# Designing a minibinder for a Stenotrophomonas head-tail joining protein

The target is a head-tail joining protein from Stenotrophomonas, or possibly one domain of it.

Target sequence: MSDADMAFADLHVDLFEVFGRDGTVRRGSADAVPVRVVIEQGVERYGTNGEVVATVTVLSFMSSQWVPSAGDVVAVGAWIKKVEVLDSDDGFVAKAVMYG

Starting design, a 93-residue minibinder: MSEEEKETERFLISRLNRLEDIIKEIGSEKAVRFLEKLKKYIPEITAKEFEEFASTLLNFVKEKIKEKGLDESLKEEAKEIYEEMLEAFEKNQ

The predicted pose of the binder on its target:
């Protein structure tokens, strides 16, 4: 594992430790399982001309813990949202765009 | 490391120091320590990886300023710092 991979992984451990919140995720009829997620609200998405075309909520998961799919239901206390789409997965962090 | 990369690193550290001052007003020692670690790893991560960490920091700052009722101008300062850092990092990639 390269020094860059080790630095990136090390920073992500601390990222989830510092900014993460404990919750649960449920897929279909399966029992909910515990996860730690980073919630980012108000994330701006840009069009081809650089204009803001949307503002979305993005959840980050540790890929080793959970890789989200459309329809997954995430609960963090009273905050309950459904995964709209998997946005990215770089092997360390999987990011999902959430419904409203 | 090239002279341009060294200048970019110094610039990014300077901007992260300003963001750190805002985080200190928020009062989060854990976020300060995270930011200190990020400064050390700048030479080891890509612009895209840096963007992810910086975005999380910006979101944290905005939420805490709102939550604690701090001066709203701090949100604008944090956003400006974030944008300057991403622009500088992208130019060197």
């Amino acid at each position: 594992m390269s020094d860059a991979d080790m630095a990136f992984a090390d920073l992500h451990v601390d990222l989830f430790e510092v900014f993460g919140r404990d919750g649960t995720v449920r897929r279909g009829s399966a029992d909910a399982v515990p996860v730690r997620v980073v919630i980012e609200q108000g994330v701006e998405r840009y069009g081809t001309n650089g204009e803001v075309v949307a503002t979305v909520t993005v959840l980050s998961f540790m890929s080793s813990q959970w890789v989200p799919s459309a329809g997954d239901v995430v609960a963090v206390g009273a905050w309950i949202k459904k995964v709209e789409v998997l946005d990215s997965d770089d092997g360390f962090v999987a990011k999902a765009v959430m419904y409203g | 490391m090239s002279e341009e990369e060294k200048e970019t690193e110094r610039f990014l550290i300077s901007r992260l120091n300003r963001l750190e001052d805002i985080i200190k007003e928020i009062g989060s020692e854990k976020a300060v320590r995270f930011l200190e670690k990020l400064k050390k790893y700048i030479p080891e991560i890509t612009a895209k990886e840096f963007e992810e960490f910086a975005s999380t920091l910006l979101n944290f700052v905005k939420e805490k300023i709102k939550e604690k009722g701090l001066d709203e101008s701090l949100k604008e300062e944090a956003k400006e710092i974030y944008e300057e850092m991403l622009e500088a990092f992208e130019k060197n990639q």

The target's site centers on a helical face carrying A7, F8, L11, H12, D14, L15, V18 and F19. Beside it lie strand residues V38, I39, E40, V93 and K95, and loop residues Q41 and D90. The binder approaches with helices 2 and 3 and their connecting loop.

Every structure here is computed rather than measured, as is every judgment that a mutation raises, lowers or preserves binding. Each candidate is made from the baseline, the best design so far, and its mutations carry forward only if it replaces that baseline. Mutated positions always belong to the binder.

## Facing the target's helix

The first candidate changes F to Y at position 34, F to E at 53 and F to L at 60. F34 lies against target L11, D14, L15 and F19; F53 against F8, L11, H12 and L15; and F60 against F19. The predicted consequence is weakened binding. Y34 loses F19, L60 adds V38, and E53 hydrogen-bonds to H12 but abandons L11 and L15. Uncovering those leucines may be costly, though no mutation is isolated.

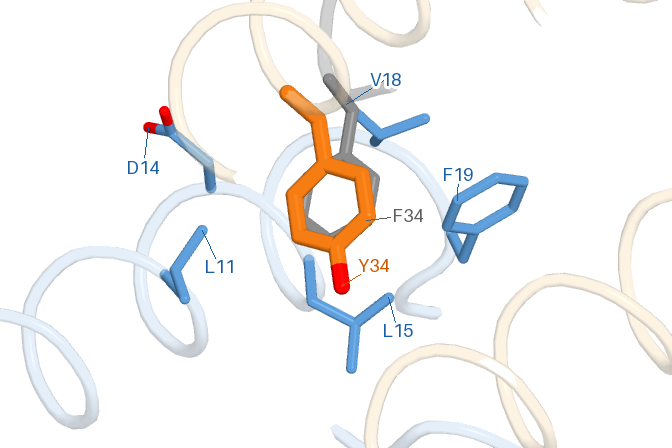
F to Y at position 34 is shown near target L11, L15 and F19, with the old side chain gray, the new one orange and target residues blue. Each close-up shows one of several predicted models, with close polar atoms joined by dashes; the discussion ignores those that don't recur across predictions.

Next, F to L at position 34 alone replaces the ring spanning target L11 through F19. It is predicted to be strongly unfavorable for binding, and no reliable bound arrangement emerges. Leucine is hydrophobic too, so the ring's size and shape probably matter.

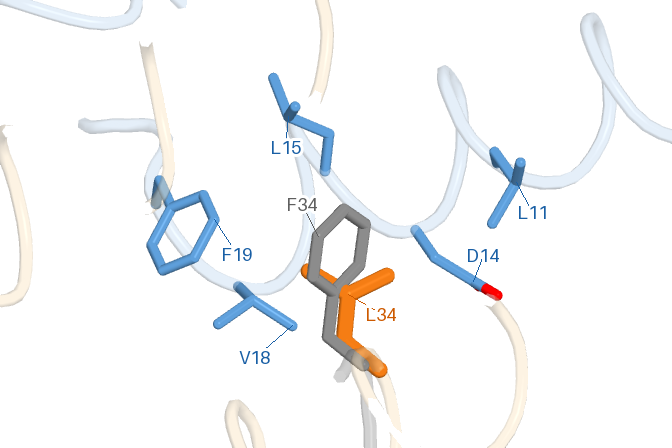
F to L at position 34 is shown near target L11, L15 and F19.

L to E at position 38 alters a helix 2 residue resting on target L11. It would seem to leave predicted affinity lower. E38 only grazes L11, and a partly buried charge may suit neither that surface nor the binder's own core.

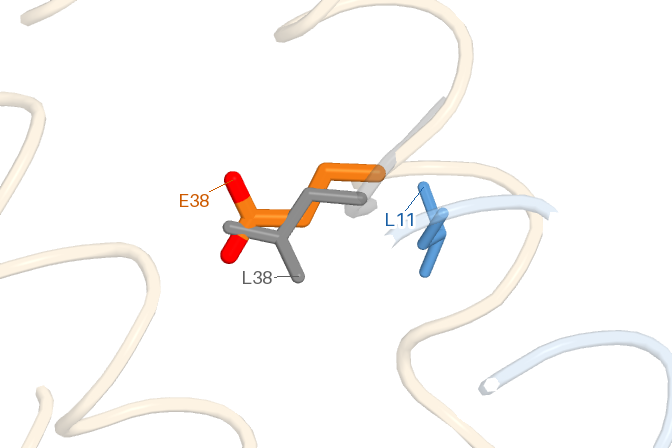
L to E at position 38 is shown beside target L11.

Now come K to R at position 30, E to K at 44 and F to I at 60. The old residues touch target V18, A7 and F19 respectively, with E44 also near the like-charged D3. In the model, the combination seems not to matter for binding. R30 and I60 keep their partners, while K44 merely brushes D3, A4 and A7, suggesting tolerant positions. The baseline stays.

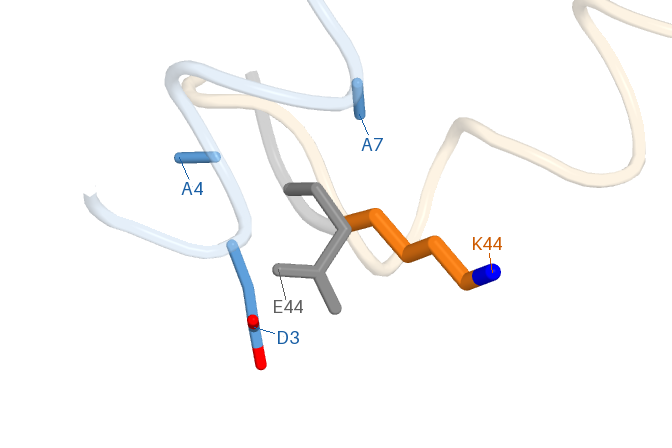
E to K at position 44 is shown near target D3, A4 and A7.

Another candidate combines F to M at position 34, E to I at 49 and F to V at 53, replacing both rings over target L11 and L15 and a glutamate touching F8. Assessed computationally, it underperforms the baseline. Its placement on the target is uncertain, plausibly because smaller side chains cannot fill the space of two rings.

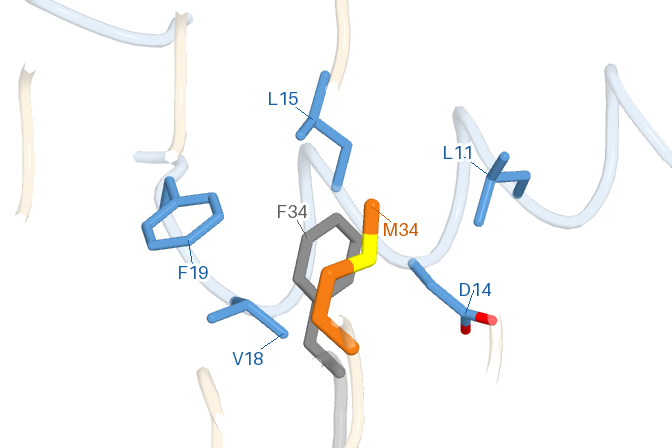
F to M at position 34 is shown near target L11, L15 and F19.

## The strand edge and the interior

N to K at position 59 replaces an amide that rests on target E40 and hydrogen-bonds to the backbone of Q41. Against the target, this form is predicted to perform worse than the baseline. No dependable complex appears. Although lysine could pair with E40, a short amide may fit the backbone better.

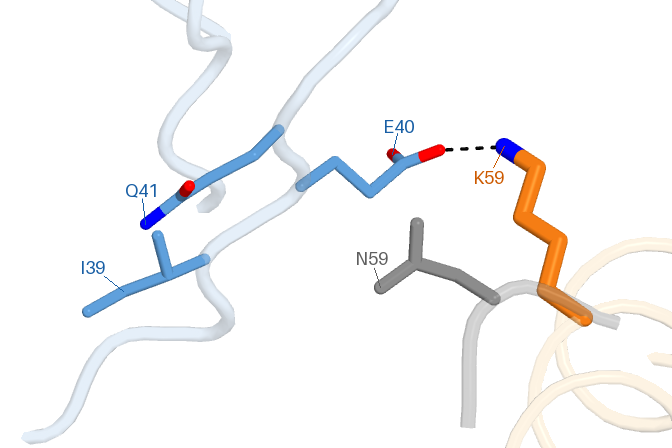
N to K at position 59 is shown beside target I39, E40 and Q41.

T to I at position 56 changes a residue that touches target L15 and F19 and hydrogen-bonds to E40. The modelled consequence is strengthened binding, making this the new baseline. I56 keeps L15 and F19 and lies against V38 and E40, while binder N59 gains a hydrogen bond to the target's I39 backbone. Nonpolar contact between the target's helix and strand apparently outweighs the lost hydroxyl.

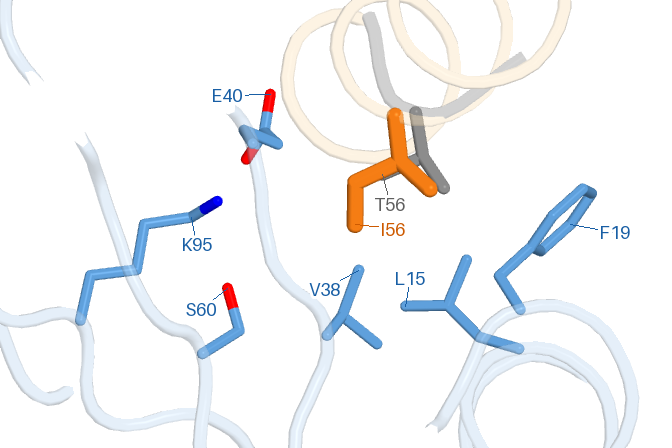
T to I at position 56 is shown among target L15, F19, V38 and E40.

With I56 in place, L to V at position 38 shortens a side chain that now only skims target L11. It is predicted to be unfavorable for binding. V38 of the binder also skims L11, and N59 loses its bond to target I39. Direct contact explains little; bulk here may support the binder's helices.

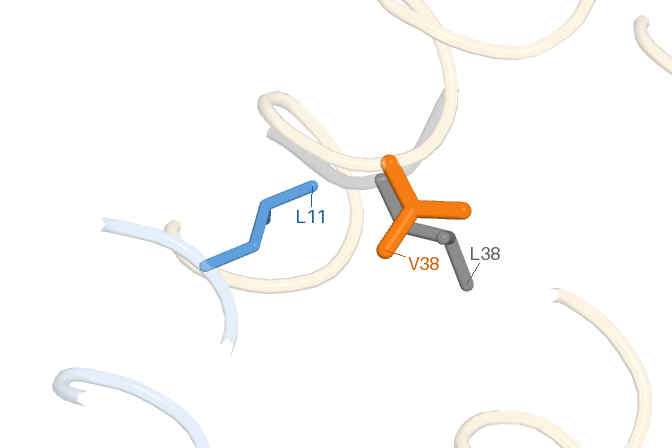
L to V at position 38 is shown beside target L11.

## The hydrophobic face and its charged rim

The next mutations are E to K at position 44, F to R at 53 and L to F at 57. E44 sits near target D3, F53 covers F8, L11, H12 and L15, and L57 touches F19. Together they appear to leave predicted affinity much lower. K44 meets A7 and F57 keeps F19. R53 forms a salt bridge with D90 but leaves both leucines, probably a poor exchange, and the larger F57 may add crowding.

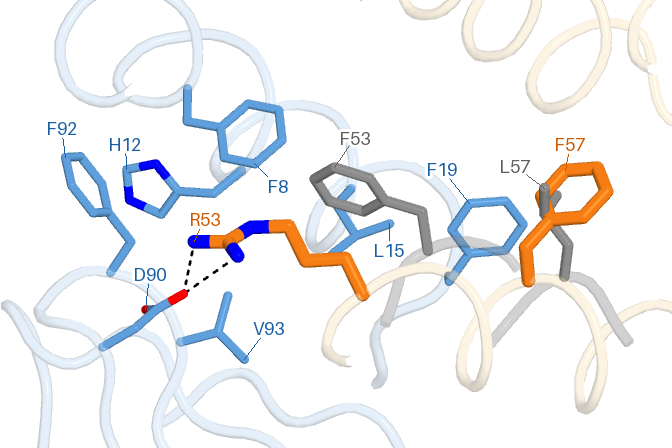
F to R at position 53 and L to F at 57 are shown near target F8, L15, F19 and D90.

K to R at position 37 comes with L to T at 57 and F to Y at 60. K37 forms salt bridges with target D10 and D14 and touches L11; the other two touch F19. This set seems to hurt modelled binding. R37 keeps only the D14 bridge, Y60 retains F19, and T57 scarcely reaches it. Added polarity around F19 may contribute.

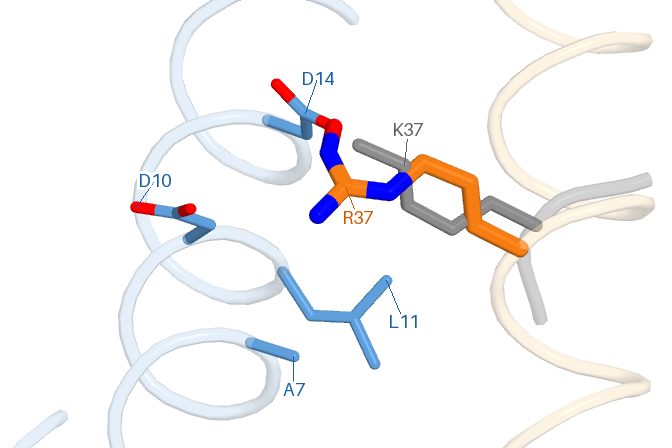
K to R at position 37 is shown near target D10, L11 and D14.

Three phenylalanines enter next: I to F at position 45, E to F at 52 and L to F at 57. I45 grazes target L11, E52 touches V93 and K95 near the like-charged D90, and L57 meets F19. This binder is computed to underperform the baseline by far. F45 reaches F8 and L11, F52 meets D90 and K95, and F57 keeps F19. Binder K37 loses its bridge to D10 and N59 its bond to I39, so the bulk may shift the fit.

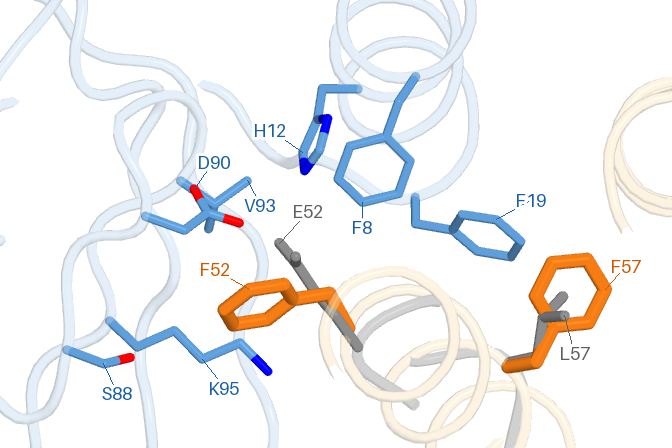
E to F at position 52 and L to F at 57 are shown near target F19, D90 and K95.

K to R at position 30, E to L at 44 and E to L at 49 alter residues near target V18, D3 and F8 respectively. This form is expected to perform on a par with the baseline and is not kept. R30 adds a hydrogen bond to the E17 backbone but approaches the like-charged R36, L44 touches D3 and A7, and L49 keeps F8. These peripheral contacts probably count for little, or cancel.

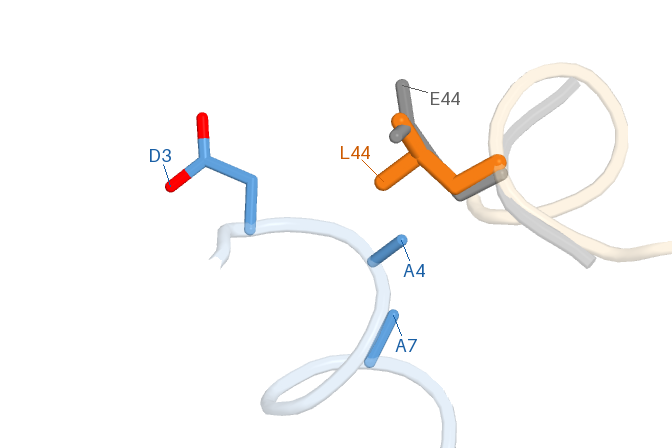
E to L at position 44 is shown near target D3, A4 and A7.

Then come I to V at position 45, E to N at 52 and L to R at 57, whose original residues meet target L11 (faintly), V93 and K95, and F19 respectively. The predicted consequence is greatly weakened binding. The model finds no convincing placement. A charged R57 beside F19 is a reasonable suspect, but is not tested alone.

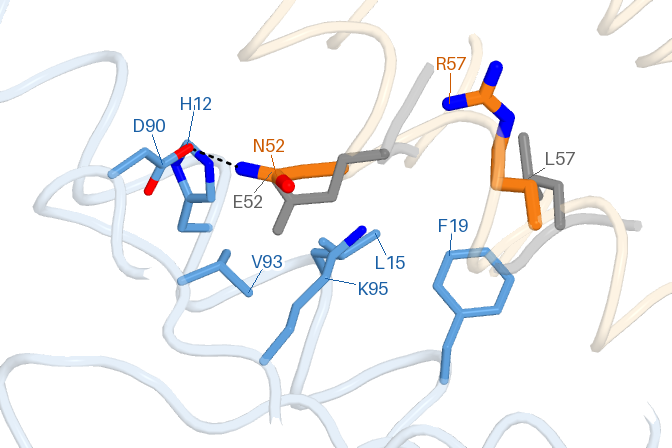
E to N at position 52 and L to R at 57 are shown near target F19, D90 and K95.

F to Y at positions 34, 53 and 60 adds a hydroxyl to each ring covering the target's helix from F8 to F19. This is predicted to be unfavorable for binding. Y34 hydrogen-bonds to the L11 backbone, Y53 bonds to H12 but loses F8, and Y60 keeps F19. The new bonds may not repay the cost of burying hydroxyls.

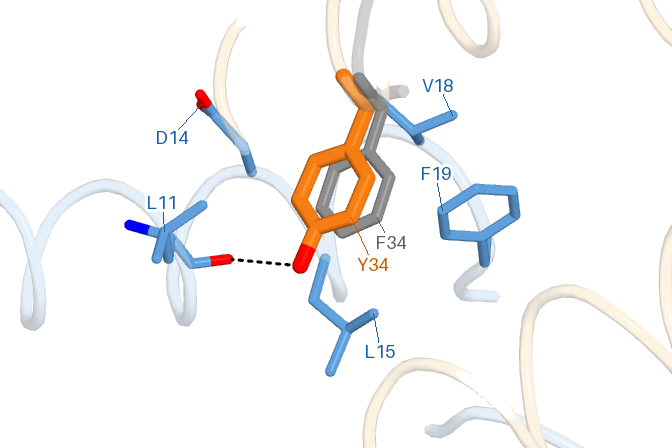
F to Y at position 34 is shown near target L11, L15 and F19.

L to I at position 38, E to A at 52 and F to E at 53 change a faint contact with target L11, a residue on V93 and K95, and the ring spanning F8 to L15. They would seem to leave computed affinity far lower. I38 still grazes L11, A52 keeps only V93, and E53 hydrogen-bonds to H12 but loses L11. Again, charge at 53 probably suits this oily patch poorly.

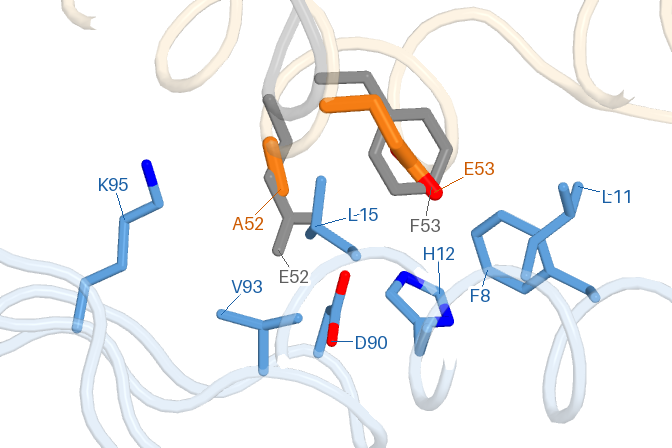
F to E at position 53 and E to A at 52 are shown near target F8, L11, H12 and V93.

K to T at position 30, E to F at 52 and F to Y at 53 replace residues on target V18, on V93 and K95, and over F8 to L15. In the prediction, they seem to hurt binding. T30 keeps V18, F52 adds L15 and S60, and Y53 loses H12, while binder N59 loses its bond to I39. The contacts do not single out a cause.

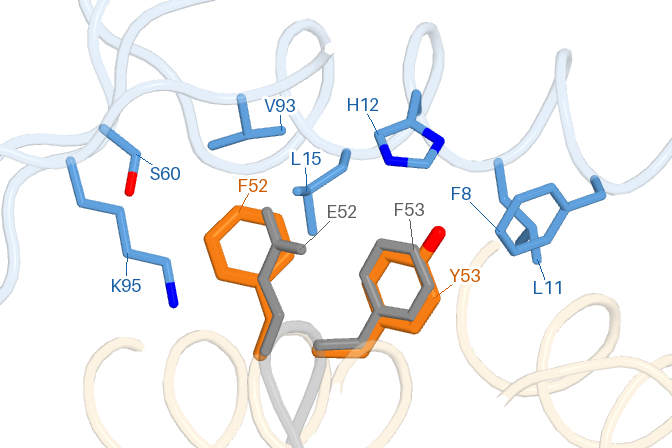
E to F at position 52 and F to Y at 53 are shown near target F8, L15, V93 and K95.

## Along helix 3

I to V at position 56 trims the side chain touching target L15, F19, V38 and E40. Assessed computationally, the binder performs like the baseline, so I56 stays. V56 keeps the same partners. Since valine resembles threonine in size, nonpolar character probably matters more here than length.

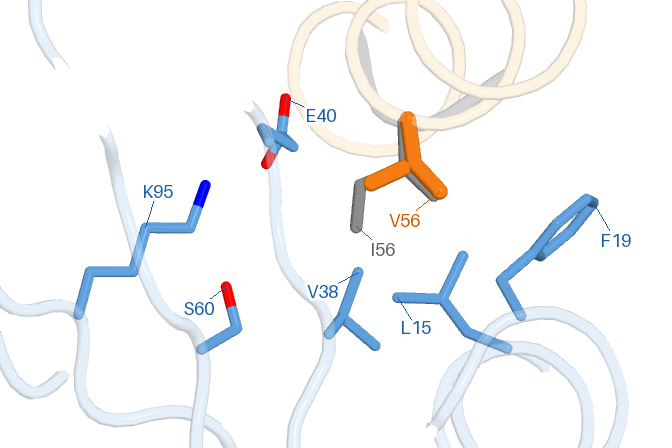
I to V at position 56 is shown among target L15, F19, V38 and E40.

L to F at position 38, E to K at 52 and L to V at 57 arrive together. L38 grazes target L11, E52 touches V93 and K95 near D90, and L57 meets F19. This form is predicted to perform better than the baseline and replaces it. K52 forms a salt bridge with D90 and a hydrogen bond to H12, F38 still grazes L11, and V57 keeps F19. Binder Y41 and I45 gain F8, although K37 loses its bridge to D10. Turning repulsion into attraction at D90 is a plausible explanation, but no mutation can take sole credit.

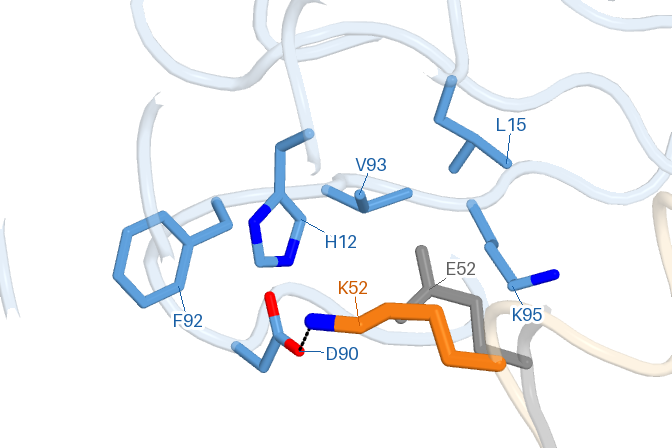
E to K at position 52 is shown near target H12, D90 and V93.

E to L at position 63 changes a residue that just reaches target Q41. The modelled consequence is preserved binding, and the baseline stands. L63 makes no lasting target contact, suggesting that this position lies outside the working interface.

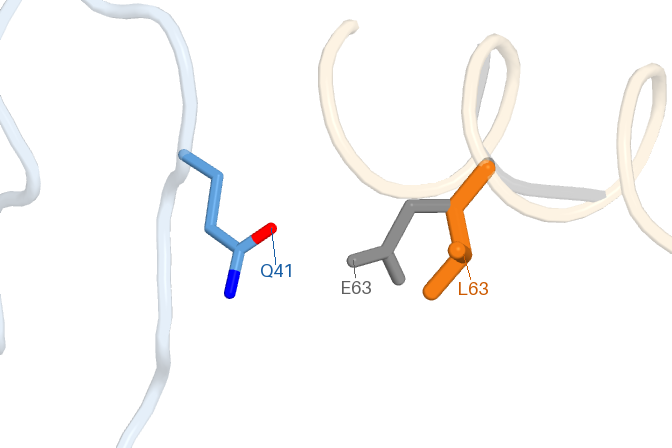
E to L at position 63 is shown near target Q41.

## The whole interface

The best design carries L to F at position 38, E to K at 52, T to I at 56 and L to V at 57. It is predicted to bind far better than the start, with a confidently modelled interface.

Final sequence: MSEEEKETERFLISRLNRLEDIIKEIGSEKAVRFLEKFKKYIPEITAKEFEKFASIVLNFVKEKIKEKGLDESLKEEAKEIYEEMLEAFEKNQ

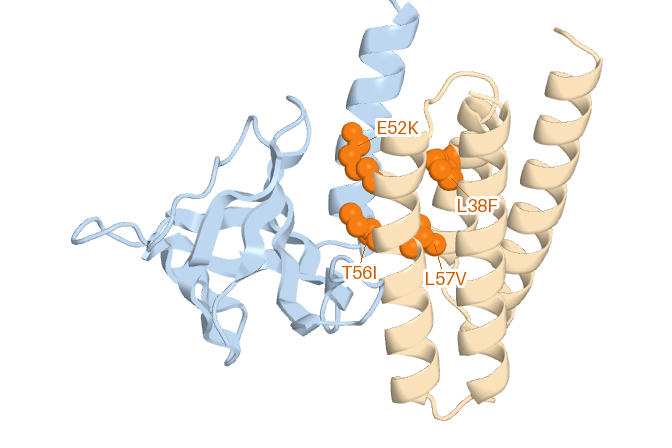
The final complex shows the target in pale blue, the binder in pale orange and the changed side chains as orange spheres.

The predictions favor a hydrophobic center, with binder F34 and F53 covering the target's helix from F8 to F19. At 56 they favor isoleucine or valine, reaching from target L15 and F19 to V38. At the edge they favor N59 against the target's strand backbone and, less certainly, K52 beside D90 and H12. A large nonpolar residue seems to suit 38, and a modest one 57. Positions 30, 44, 49 and 63 look tolerant.

The predictions disfavor leucine at 34, valine or glutamate at 38, and lysine at 59. On evidence from combined mutations only, they also discourage charge at 53, bulky or polar residues at 57, and tyrosine in place of the interface phenylalanines.